# Designing an antibody Fv against a Rhynchospora cystatin-domain protein

The target is a cystatin domain-containing protein from Rhynchospora, possibly just one domain of it. The site covers a helix, the loop leading into it, and nearby strands with a connecting turn. Every structure and binding outcome here is a computer prediction, not a measurement.

Target sequence: MKHFFIMLPLLLISLSFHVPTSHSAGGWKPIENITDPHVQEIGNYAVSEHNRQSGDNLEFLGVMSGEKQVVAGTNYRLVLEASDEEGNVASYQAVVYERVWEGYRELNSFNHV

Starting Fv: VH: EVQLVESGGGLVQPGGSLRLSCAASGFTFSSNYMSWVRQAPGKGLEWVSVIHDDGSTYYADSVKGRFTISRHNSKNTLYLQMNSLRAEDTAVYYCARTHVPLLVWGQGTTVTVSS VL: DIVMTQSPSFLSASVGDRVTITCRASQGSPNIWIAWYQQKPGKAPKLLIYAIPILKSGVPSRFSGSGSGTEFTLTISSLQPEDFATYYCQQSVSLSSFTFGQGTKLEIK

Structure prediction before any mutation:
Amino acid sequence: MKHFFIMLPLLLISLSFHVPTSHSAGGWKPIENITDPHVQEIGNYAVSEHNRQSGDNLEFLGVMSGEKQVVAGTNYRLVLEASDEEGNVASYQAVVYERVWEGYRELNSFNHV
Amino acid sequence: EVQLVESGGGLVQPGGSLRLSCAASGFTFSSNYMSWVRQAPGKGLEWVSVIHDDGSTYYADSVKGRFTISRHNSKNTLYLQMNSLRAEDTAVYYCARTHVPLLVWGQGTTVTVSS
Amino acid sequence: DIVMTQSPSFLSASVGDRVTITCRASQGSPNIWIAWYQQKPGKAPKLLIYAIPILKSGVPSRFSGSGSGTEFTLTISSLQPEDFATYYCQQSVSLSSFTFGQGTKLEIK
């Protein structure tokens, strides 16, 4: 399995030749550099938005693994760790949609793993 | 409130042994990683060891084979067994609640190794 | 082990200044985690920034972290009196080894 994916919309144009031009170039691909600052920022957003929606008070600890899917934007499917108010560290799977050129993010799911 | 309190420091001769303890409270000890970090007088920070929530242990090269980290989850206590102590082991020893970073640190306990 | 080298080792600055402290890793790793700590004399270190750019809850927004590859920075955008301290960067790969930079002492000019 190769992880040389480029995350920019320009790559979407070069890769999406075999798919509808209004949609993604492919399926989910593993994120090779999990410590990429942008990936960690997406994980932190997911925890913050989950807290806002649910009333939880989780503290983001880090994204441990993940995949991304280029669409008209980018879907991130992340396994992250967070600590609850009692200091329980647990793993969560979050799906975040981002259109980076608009500064738009949306939390689509957040589940205990 | 998260609290970490180290104890067991003291004066010991070269070649001697000492066991440090760290009493933890205010968080779920068993689901957290725990570390020891030391700081020699007037020097910077040096990570010593980490124990994961599954019991896996890892050590800095400077202490491998001489120090043993362990935990007792039902007592919320972290330990550092230090054997074959050397003058360069003289430091303040901190325990820390660990994950990606060292989240919360104790106040430290002082170990002095001298003749 | 990855060796972390901080620069400068010593920095004199005035309240209100923008300050940047740099850590360089001896080798790059796509799985390197970077954190930054503040330590005042006689006290334990305090976490400021982790996972490269993420601020610990309660840390003022004037602190920021960035970097990739082998070079990572801590920036204080407008220095305050309480920021005079020693700062350490710290790396981890696979959460099984942690290594600190030698520290940067930040003093009042």
């Amino acid at each position: 399995m190769k992880h040389f994916f480029i995350m920019l919309p320009l790559l979407l144009i070069s890769l999406s030749f075999h798919v509808p031009t209004s949609h993604s170039a492919g399926g989910w691909k593993p994120i090779e550099n999990i410590t990429d600052p942008h990936v960690q920022e997406i994980g932190n957003y997911a925890v913050s938005e989950h807290n806002r929606q649910s009333g939880d008070n989780l503290e983001f600890l880090g994204v441990m693994s993940g995949e991304k899917q280029v669409v008209a934007g980018t879907n991130y499917r992340l396994v992250l760790e967070a600590s609850d108010e009692e200091g329980n560290v647990a793993s969560y799977q979050a799906v975040v949609y981002e259109r980076v050129w608009e500064g738009y993010r949306e939390l689509n799911s957040f589940n205990h793993v | 409130e998260v609290q970490l309190v180290e104890s067991g420091g003291g004066l010991v001769q070269p070649g001697g042994s000492l066991r440090l303890s760290c009493a933890a409270s205010g968080f779920t000890f068993s689901s957290n990683y725990m570390s020891w970090v030391r700081q020699a007088p007037g020097k910077g920070l040096e990570w010593v060891s980490v124990i994961h929530d599954d019991g896996s242990t890892y050590y800095a090269d400077s202490v491998k084979g001489r120090f043993t980290i362990s935990r007792h989850n039902s007592k919320n206590t972290l330990y550092l067994q230090m054997n074959s102590l050397r003058a360069e082991d003289t430091a303040v020893y901190y325990c820390a609640r660990t994950h990606v970073p060292l989240l919360v640190w104790g106040q430290g306990t002082t170990v002095t190794v001298s003749s | 082990d990855i060796v972390m080298t901080q620069s400068p080792s010593f920095l004199s600055a005035s309240v209100g200044d923008r300050v940047t402290i740099t850590c360089r890793a001896s080798q790059g790793s796509p799985n390197i985690w970077i954190a930054w700590y503040q330590q005042k004399p006689g006290k334990a270190p305090k976490l400021l920034i982790y996972a490269i750019p993420i601020l610990k809850s309660g840390v003022p927004s004037r602190f920021s972290g960035s970097g990739s590859g082998t070079e990572f920075t801590l920036t204080i955008s407008s220095l305050q009196p309480e920021d005079f301290a020693t700062y350490y960067c710290q790396q981890s790969v696979s959460l099984s080894s942690f290594t600190f930079g030698q520290g940067t002492k930040l003093e009042i000019k």

Numbering runs sequentially along each chain rather than following an antibody scheme. Binder residues are labelled heavy-chain or light-chain, and all others are the target's. Each variant is built on, and compared with, the best design so far.

## The CDR1 loops

Light-chain Ile32→Met with Trp33→Phe is predicted to bind far more weakly. Originally, light-chain Ile32 hydrogen bonds through its backbone to target Thr35, and light-chain Trp33 rests against Thr35, Gln40 and Met64. The variant has no reliable modelled placement, so the cause is unclear.

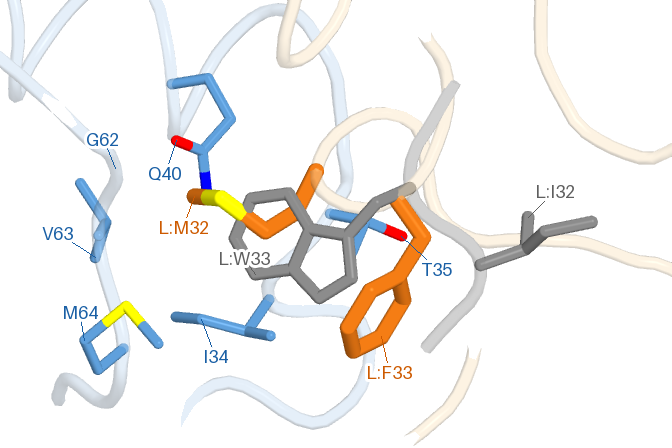
Light-chain Ile32→Met and Trp33→Phe, overlaid on the earlier pose near target Thr35, Gln40 and Met64, with old side chains gray, new ones orange and target residues blue. The close-ups each come from a single predicted structure, whose polar contacts are dashed; only those that persist from model to model count as bonds in the text.

Heavy-chain Phe27→Tyr with Ser31→Val underperforms badly in silico. This complex is also uncertain. Valine lacks the hydroxyl of heavy-chain Ser31, which bonds to the backbone of target Gly87 and Val89, so lost hydrogen bonding may contribute.

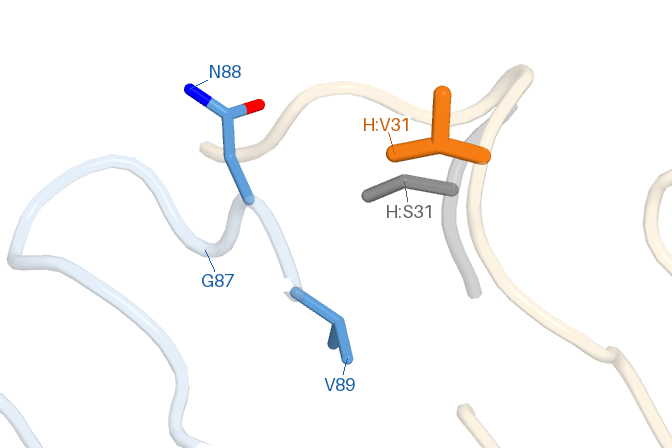
Heavy-chain Ser31→Val beside target Gly87, Asn88 and Val89.

Light-chain Asn31→Gln with Trp33→Phe comes out ahead in the prediction and is kept. The glutamine only grazes the target loop, as the asparagine did. The smaller ring retains Thr35 and Gln40 but gives up Met64, which heavy-chain His99 picks up. Phenylalanine evidently can fit, casting suspicion on the methionine in the first variant.

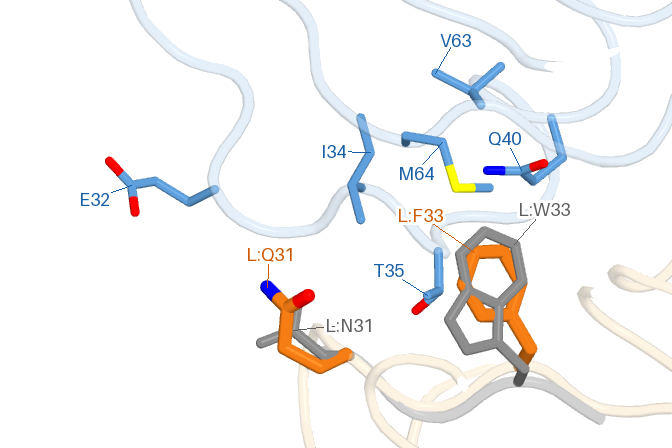
Light-chain Asn31→Gln and Trp33→Phe near target Glu32, Thr35, Gln40 and Met64.

## The helix face and the heavy-chain loops

Heavy-chain Pro101→Thr with light-chain Ile52→Thr is expected to be a stronger binder, and both carry forward. Heavy-chain position 101 makes no lasting contact either way, and light-chain Thr52 still meets target Pro37. Heavy-chain Val100 and light-chain Leu95 now reach Met64, so the benefit may be indirect, through better burial of that hydrophobic side chain.

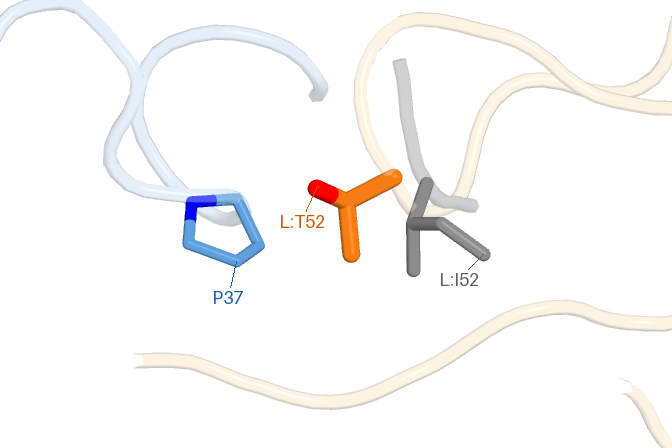
Light-chain Ile52→Thr beside target Pro37.

Heavy-chain Asp53→Thr and Val100→Ile, with light-chain Pro30→Tyr and Pro53→Val, outperform the best design so far in silico, and all four are kept. Light-chain Val53 preserves contact with target Pro37 and Glu41. Heavy-chain Thr53 stays off the interface, heavy-chain Ile100 loosens its contact with Met64, and light-chain Tyr30 lets go of Asn33 and Thr35. Meanwhile, light-chain Gln31 engages Asn33 and the Glu32 backbone, and heavy-chain Phe27 settles against Gly87. Removing prolines may let the loops adjust, but no single mutation can be credited.

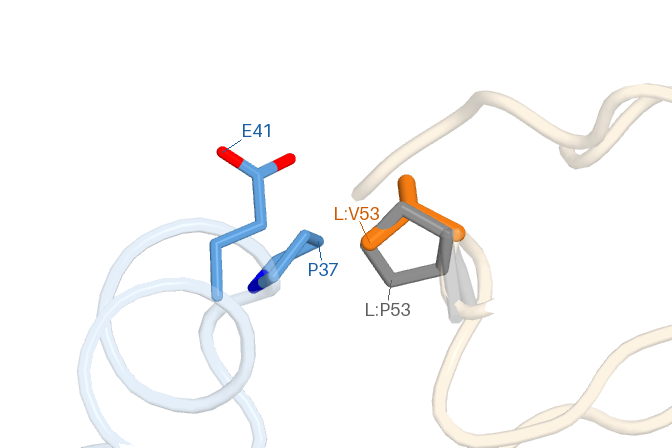
Light-chain Pro53→Val beside target Pro37 and Glu41.

## The strands and the turn

Heavy-chain Ser31→Asp and Arg97→Trp, with light-chain Tyr50→Leu and Ala51→Thr, are predicted to be very damaging. Hydrogen bonds disappear from heavy-chain Ser31 to target Asn88 and Val89, from heavy-chain Arg97 to Ser83, and from light-chain Tyr50 to the Phe60 backbone. Heavy-chain Thr28 also releases Glu86. The tryptophan lies against Gly87 and Val89, but that apparently cannot replace the polar network.

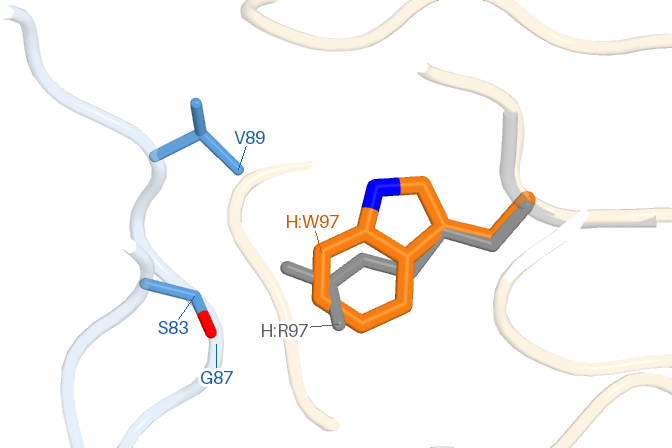
Heavy-chain Arg97→Trp near target Ser83, Gly87 and Val89, with the old binder overlaid on the new pose.

Heavy-chain Ser31→Gly with Asn32→Arg falls far behind in the prediction. The arginine keeps the bond to the target Gly87 backbone and adds contact with Val89. However, the glycine loses the serine's hydrogen bonds, and heavy-chain Arg97 leaves Ser83, perhaps disturbed by another large cation nearby.

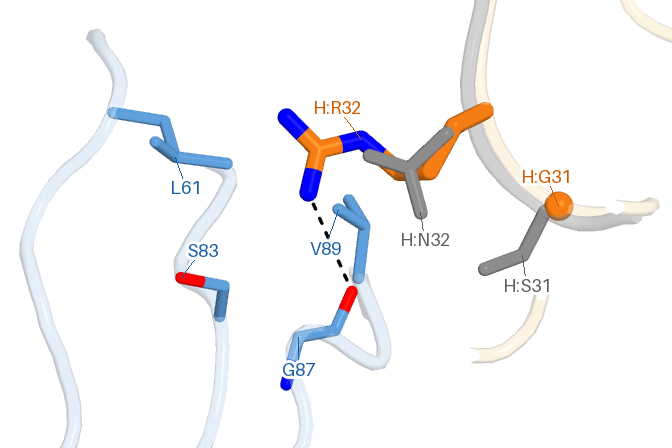
Heavy-chain Ser31→Gly and Asn32→Arg near target Ser83, Gly87 and Val89, with the old binder overlaid on the new pose.

Heavy-chain Gly26→Asn with light-chain Phe33→Trp, Tyr50→Arg and Ala51→Phe is expected to be a much weaker binder. Light-chain Arg50 keeps the Phe60 backbone bond but loses the ring's packing against Phe60 and Leu61, where light-chain Phe51 now sits. The added bulk may shift the interface: light-chain Lys56 yields its Glu59 salt bridge to heavy-chain Arg97, and light-chain Ile32 loses Thr35.

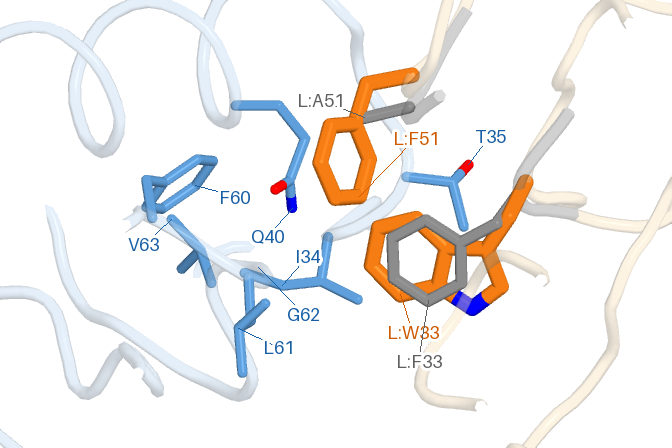
Light-chain Phe33→Trp and Ala51→Phe near target Thr35, Gln40, Phe60 and Leu61.

## Around the target's Leu61 and Met64

With heavy-chain Ile100→Arg and Leu102→Phe, the design is predicted to bind more weakly. The isoleucine skimmed target Leu61, Gly62 and Met64, whereas the arginine finds no steady partner on this nonpolar patch. The phenylalanine reaches Leu61 as heavy-chain Leu103 loses it, so one contact merely replaces another.

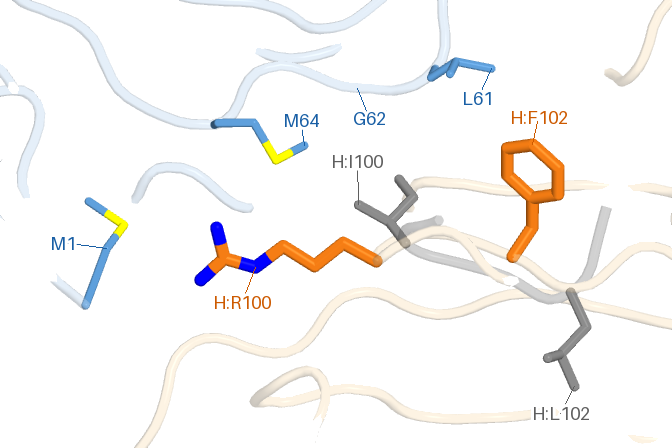
Heavy-chain Ile100→Arg and Leu102→Phe near target Leu61, Gly62 and Met64.

Heavy-chain Ser31→Lys with Ile100→Arg underperforms by a wide margin in silico. This time the arginine lies against target Met64, while the lysine only brushes Asn88 and Val89. Losing the serine's hydrogen bonds plausibly explains the larger drop.

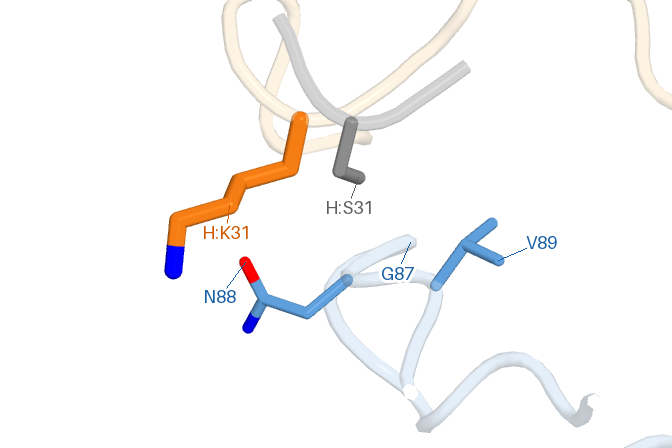
Heavy-chain Ser31→Lys beside target Gly87, Asn88 and Val89.

Heavy-chain Arg97→Leu with light-chain Leu95→Phe comes out well behind in the prediction. The phenylalanine still covers target Met64, but the leucine cannot bond to Ser83, and heavy-chain Thr28 detaches from Glu86. The arginine may help hold the heavy chain against the turn.

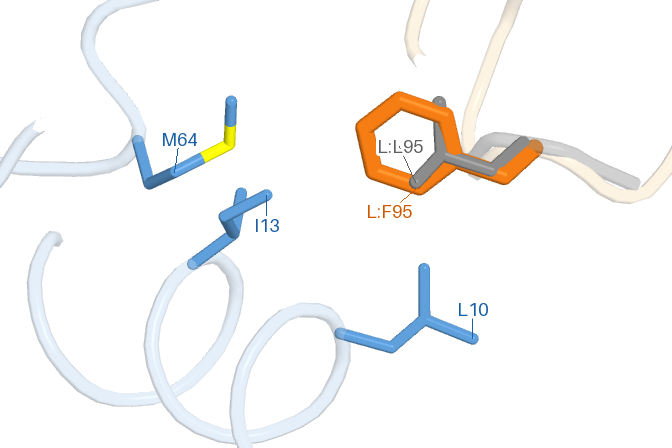
Light-chain Leu95→Phe near target Leu10, Ile13 and Met64, with the old binder overlaid on the new pose.

## The loop before the helix

Light-chain Gln31→Asn with Phe33→Trp is predicted to be tolerated, with essentially no change, and is not adopted. The asparagine trades the target Glu32 bond for backbone-mediated bonds along Asn33 to Thr35, and the tryptophan regains Met64. These are the starting residues, so the earlier gain from replacing them seems to depend on context.

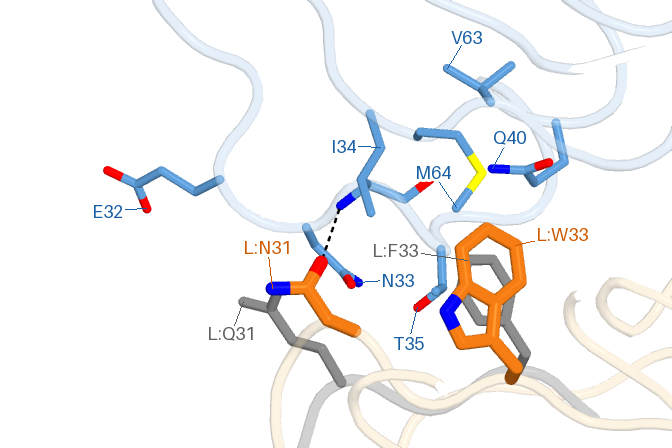
Light-chain Gln31→Asn and Phe33→Trp near target Asn33, Ile34, Thr35 and Met64.

Light-chain Gln31→Asn with Phe33→Pro is predicted to bind far more weakly. Only the proline distinguishes this from the previous variant. It touches target Gln40 but not Thr35, and light-chain Ile32 loses its backbone bond to Thr35. An aromatic ring probably both fills this space and supports the loop's shape.

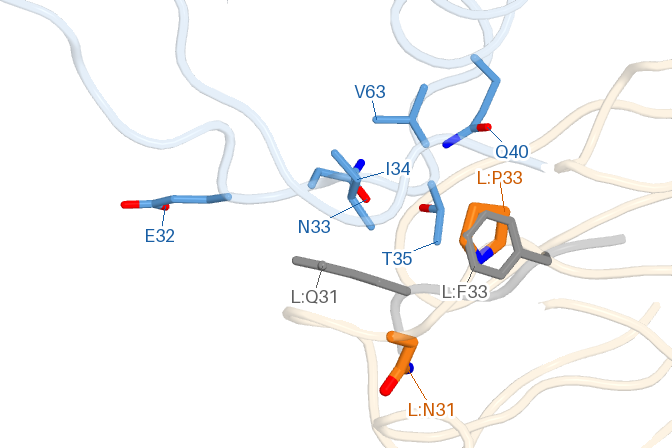
Light-chain Gln31→Asn and Phe33→Pro near target Ile34, Thr35 and Gln40.

## CDR-H3 and the region around CDR-L2

Heavy-chain Thr28→Gln with His99→Ile is expected to be a much weaker binder. No dependable pose emerges. The threonine had bonded to the target Glu86 backbone, while the histidine lay against Leu61 and Met64 and bonded to Glu81. Isoleucine could offer the packing but not that bond.

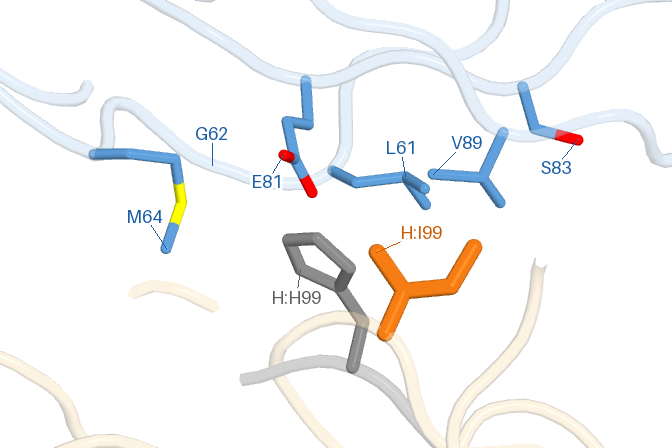
Heavy-chain His99→Ile, overlaid on the earlier pose near target Leu61, Met64 and Glu81.

Heavy-chain Arg97→Asn with light-chain Ile54→Trp is predicted to be highly damaging. The placement is again unreliable. Asparagine may be too short to reach target Ser83, and tryptophan may crowd Glu41 and Asn44, where the isoleucine fitted.

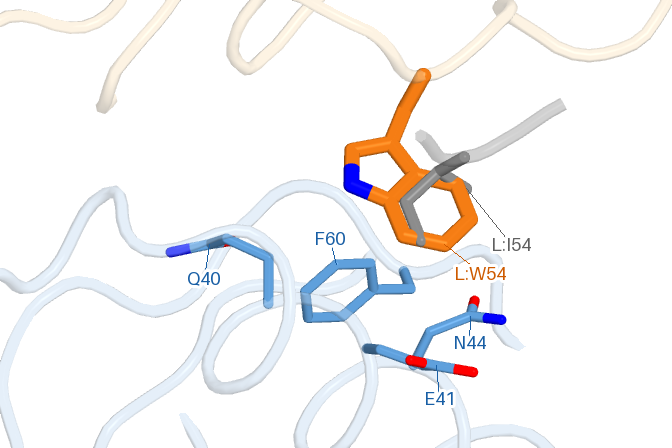
Light-chain Ile54→Trp near target Gln40, Glu41, Asn44 and Phe60.

Heavy-chain Arg97→Ile with light-chain Tyr50→Leu lags far behind in the prediction. The isoleucine loses target Ser83, and the leucine keeps Leu61 but neither touches nor bonds to Phe60. Both replacements remove a hydrogen bond donor, which likely matters.

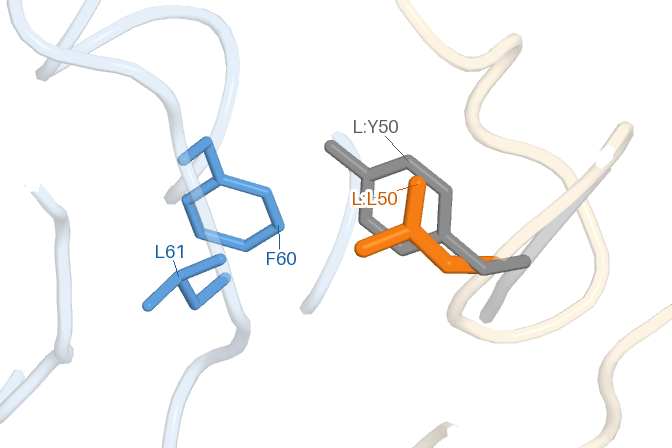
Light-chain Tyr50→Leu beside target Phe60 and Leu61.

Heavy-chain Phe27→Trp and Arg97→Ser, with light-chain Tyr50→Trp and Ala51→Ile, underperform severely in silico. Without a trustworthy pose, one can only suspect that larger side chains crowd target Gly87, Phe60 and Gln40 while the serine falls short of Ser83.

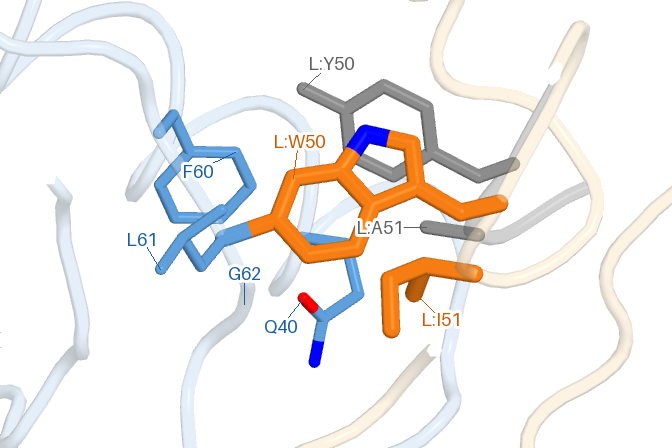
Light-chain Tyr50→Trp and Ala51→Ile near target Gln40, Phe60 and Leu61.

Light-chain Phe33→Tyr with Tyr50→Val is expected to be a weaker binder. The new tyrosine bonds to the target Val63 backbone but leaves Gln40. The valine loses Phe60 and scarcely reaches Leu61, which probably outweighs the new bond.

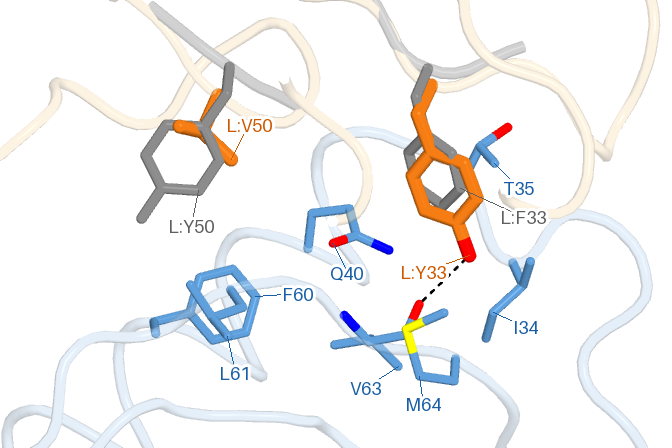
Light-chain Phe33→Tyr and Tyr50→Val near target Thr35, Phe60, Leu61 and Val63.

## What this target wants

The best design overall carries heavy-chain Asp53→Thr, Val100→Ile and Pro101→Thr, plus light-chain Pro30→Tyr, Asn31→Gln, Trp33→Phe, Ile52→Thr and Pro53→Val. It is predicted to bind far more tightly than the starting Fv, with a confidently modelled interface.

Final Fv: VH: EVQLVESGGGLVQPGGSLRLSCAASGFTFSSNYMSWVRQAPGKGLEWVSVIHTDGSTYYADSVKGRFTISRHNSKNTLYLQMNSLRAEDTAVYYCARTHITLLVWGQGTTVTVSS VL: DIVMTQSPSFLSASVGDRVTITCRASQGSYQIFIAWYQQKPGKAPKLLIYATVILKSGVPSRFSGSGSGTEFTLTISSLQPEDFATYYCQQSVSLSSFTFGQGTKLEIK

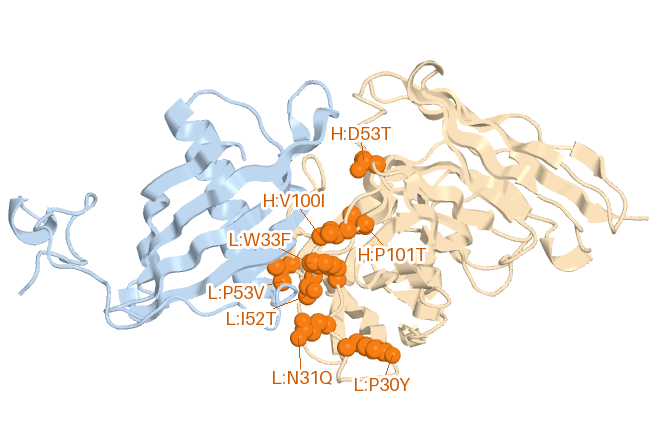
The final complex, with the target pale blue, the binder pale orange and side chains that differ from the start as orange spheres.

At the target's Ser83 to Val89 turn, the predictions favor compact polar residues at heavy-chain 28, 31 and 32, backed by the long donor heavy-chain Arg97. On the strands, they favor side chains that both pack and hydrogen bond: heavy-chain His99 at Leu61 and Glu81, and light-chain Tyr50 at Phe60 and Leu61. Light-chain Leu95 covers Met64, and light-chain Lys56 pairs with Glu59.

Along the helix and preceding loop, the predictions favor phenylalanine or tryptophan at light-chain 33, an intact light-chain Ile32 backbone bond to Thr35, and modest side chains at light-chain 51 to 54.

They disfavor proline at light-chain 33, arginine at heavy-chain 100, extra bulk against the helix, and replacing heavy-chain Ser31, heavy-chain Arg97 or light-chain Tyr50. Apart from the proline, these warnings rest on combined mutations, so treat them as patterns rather than isolated effects.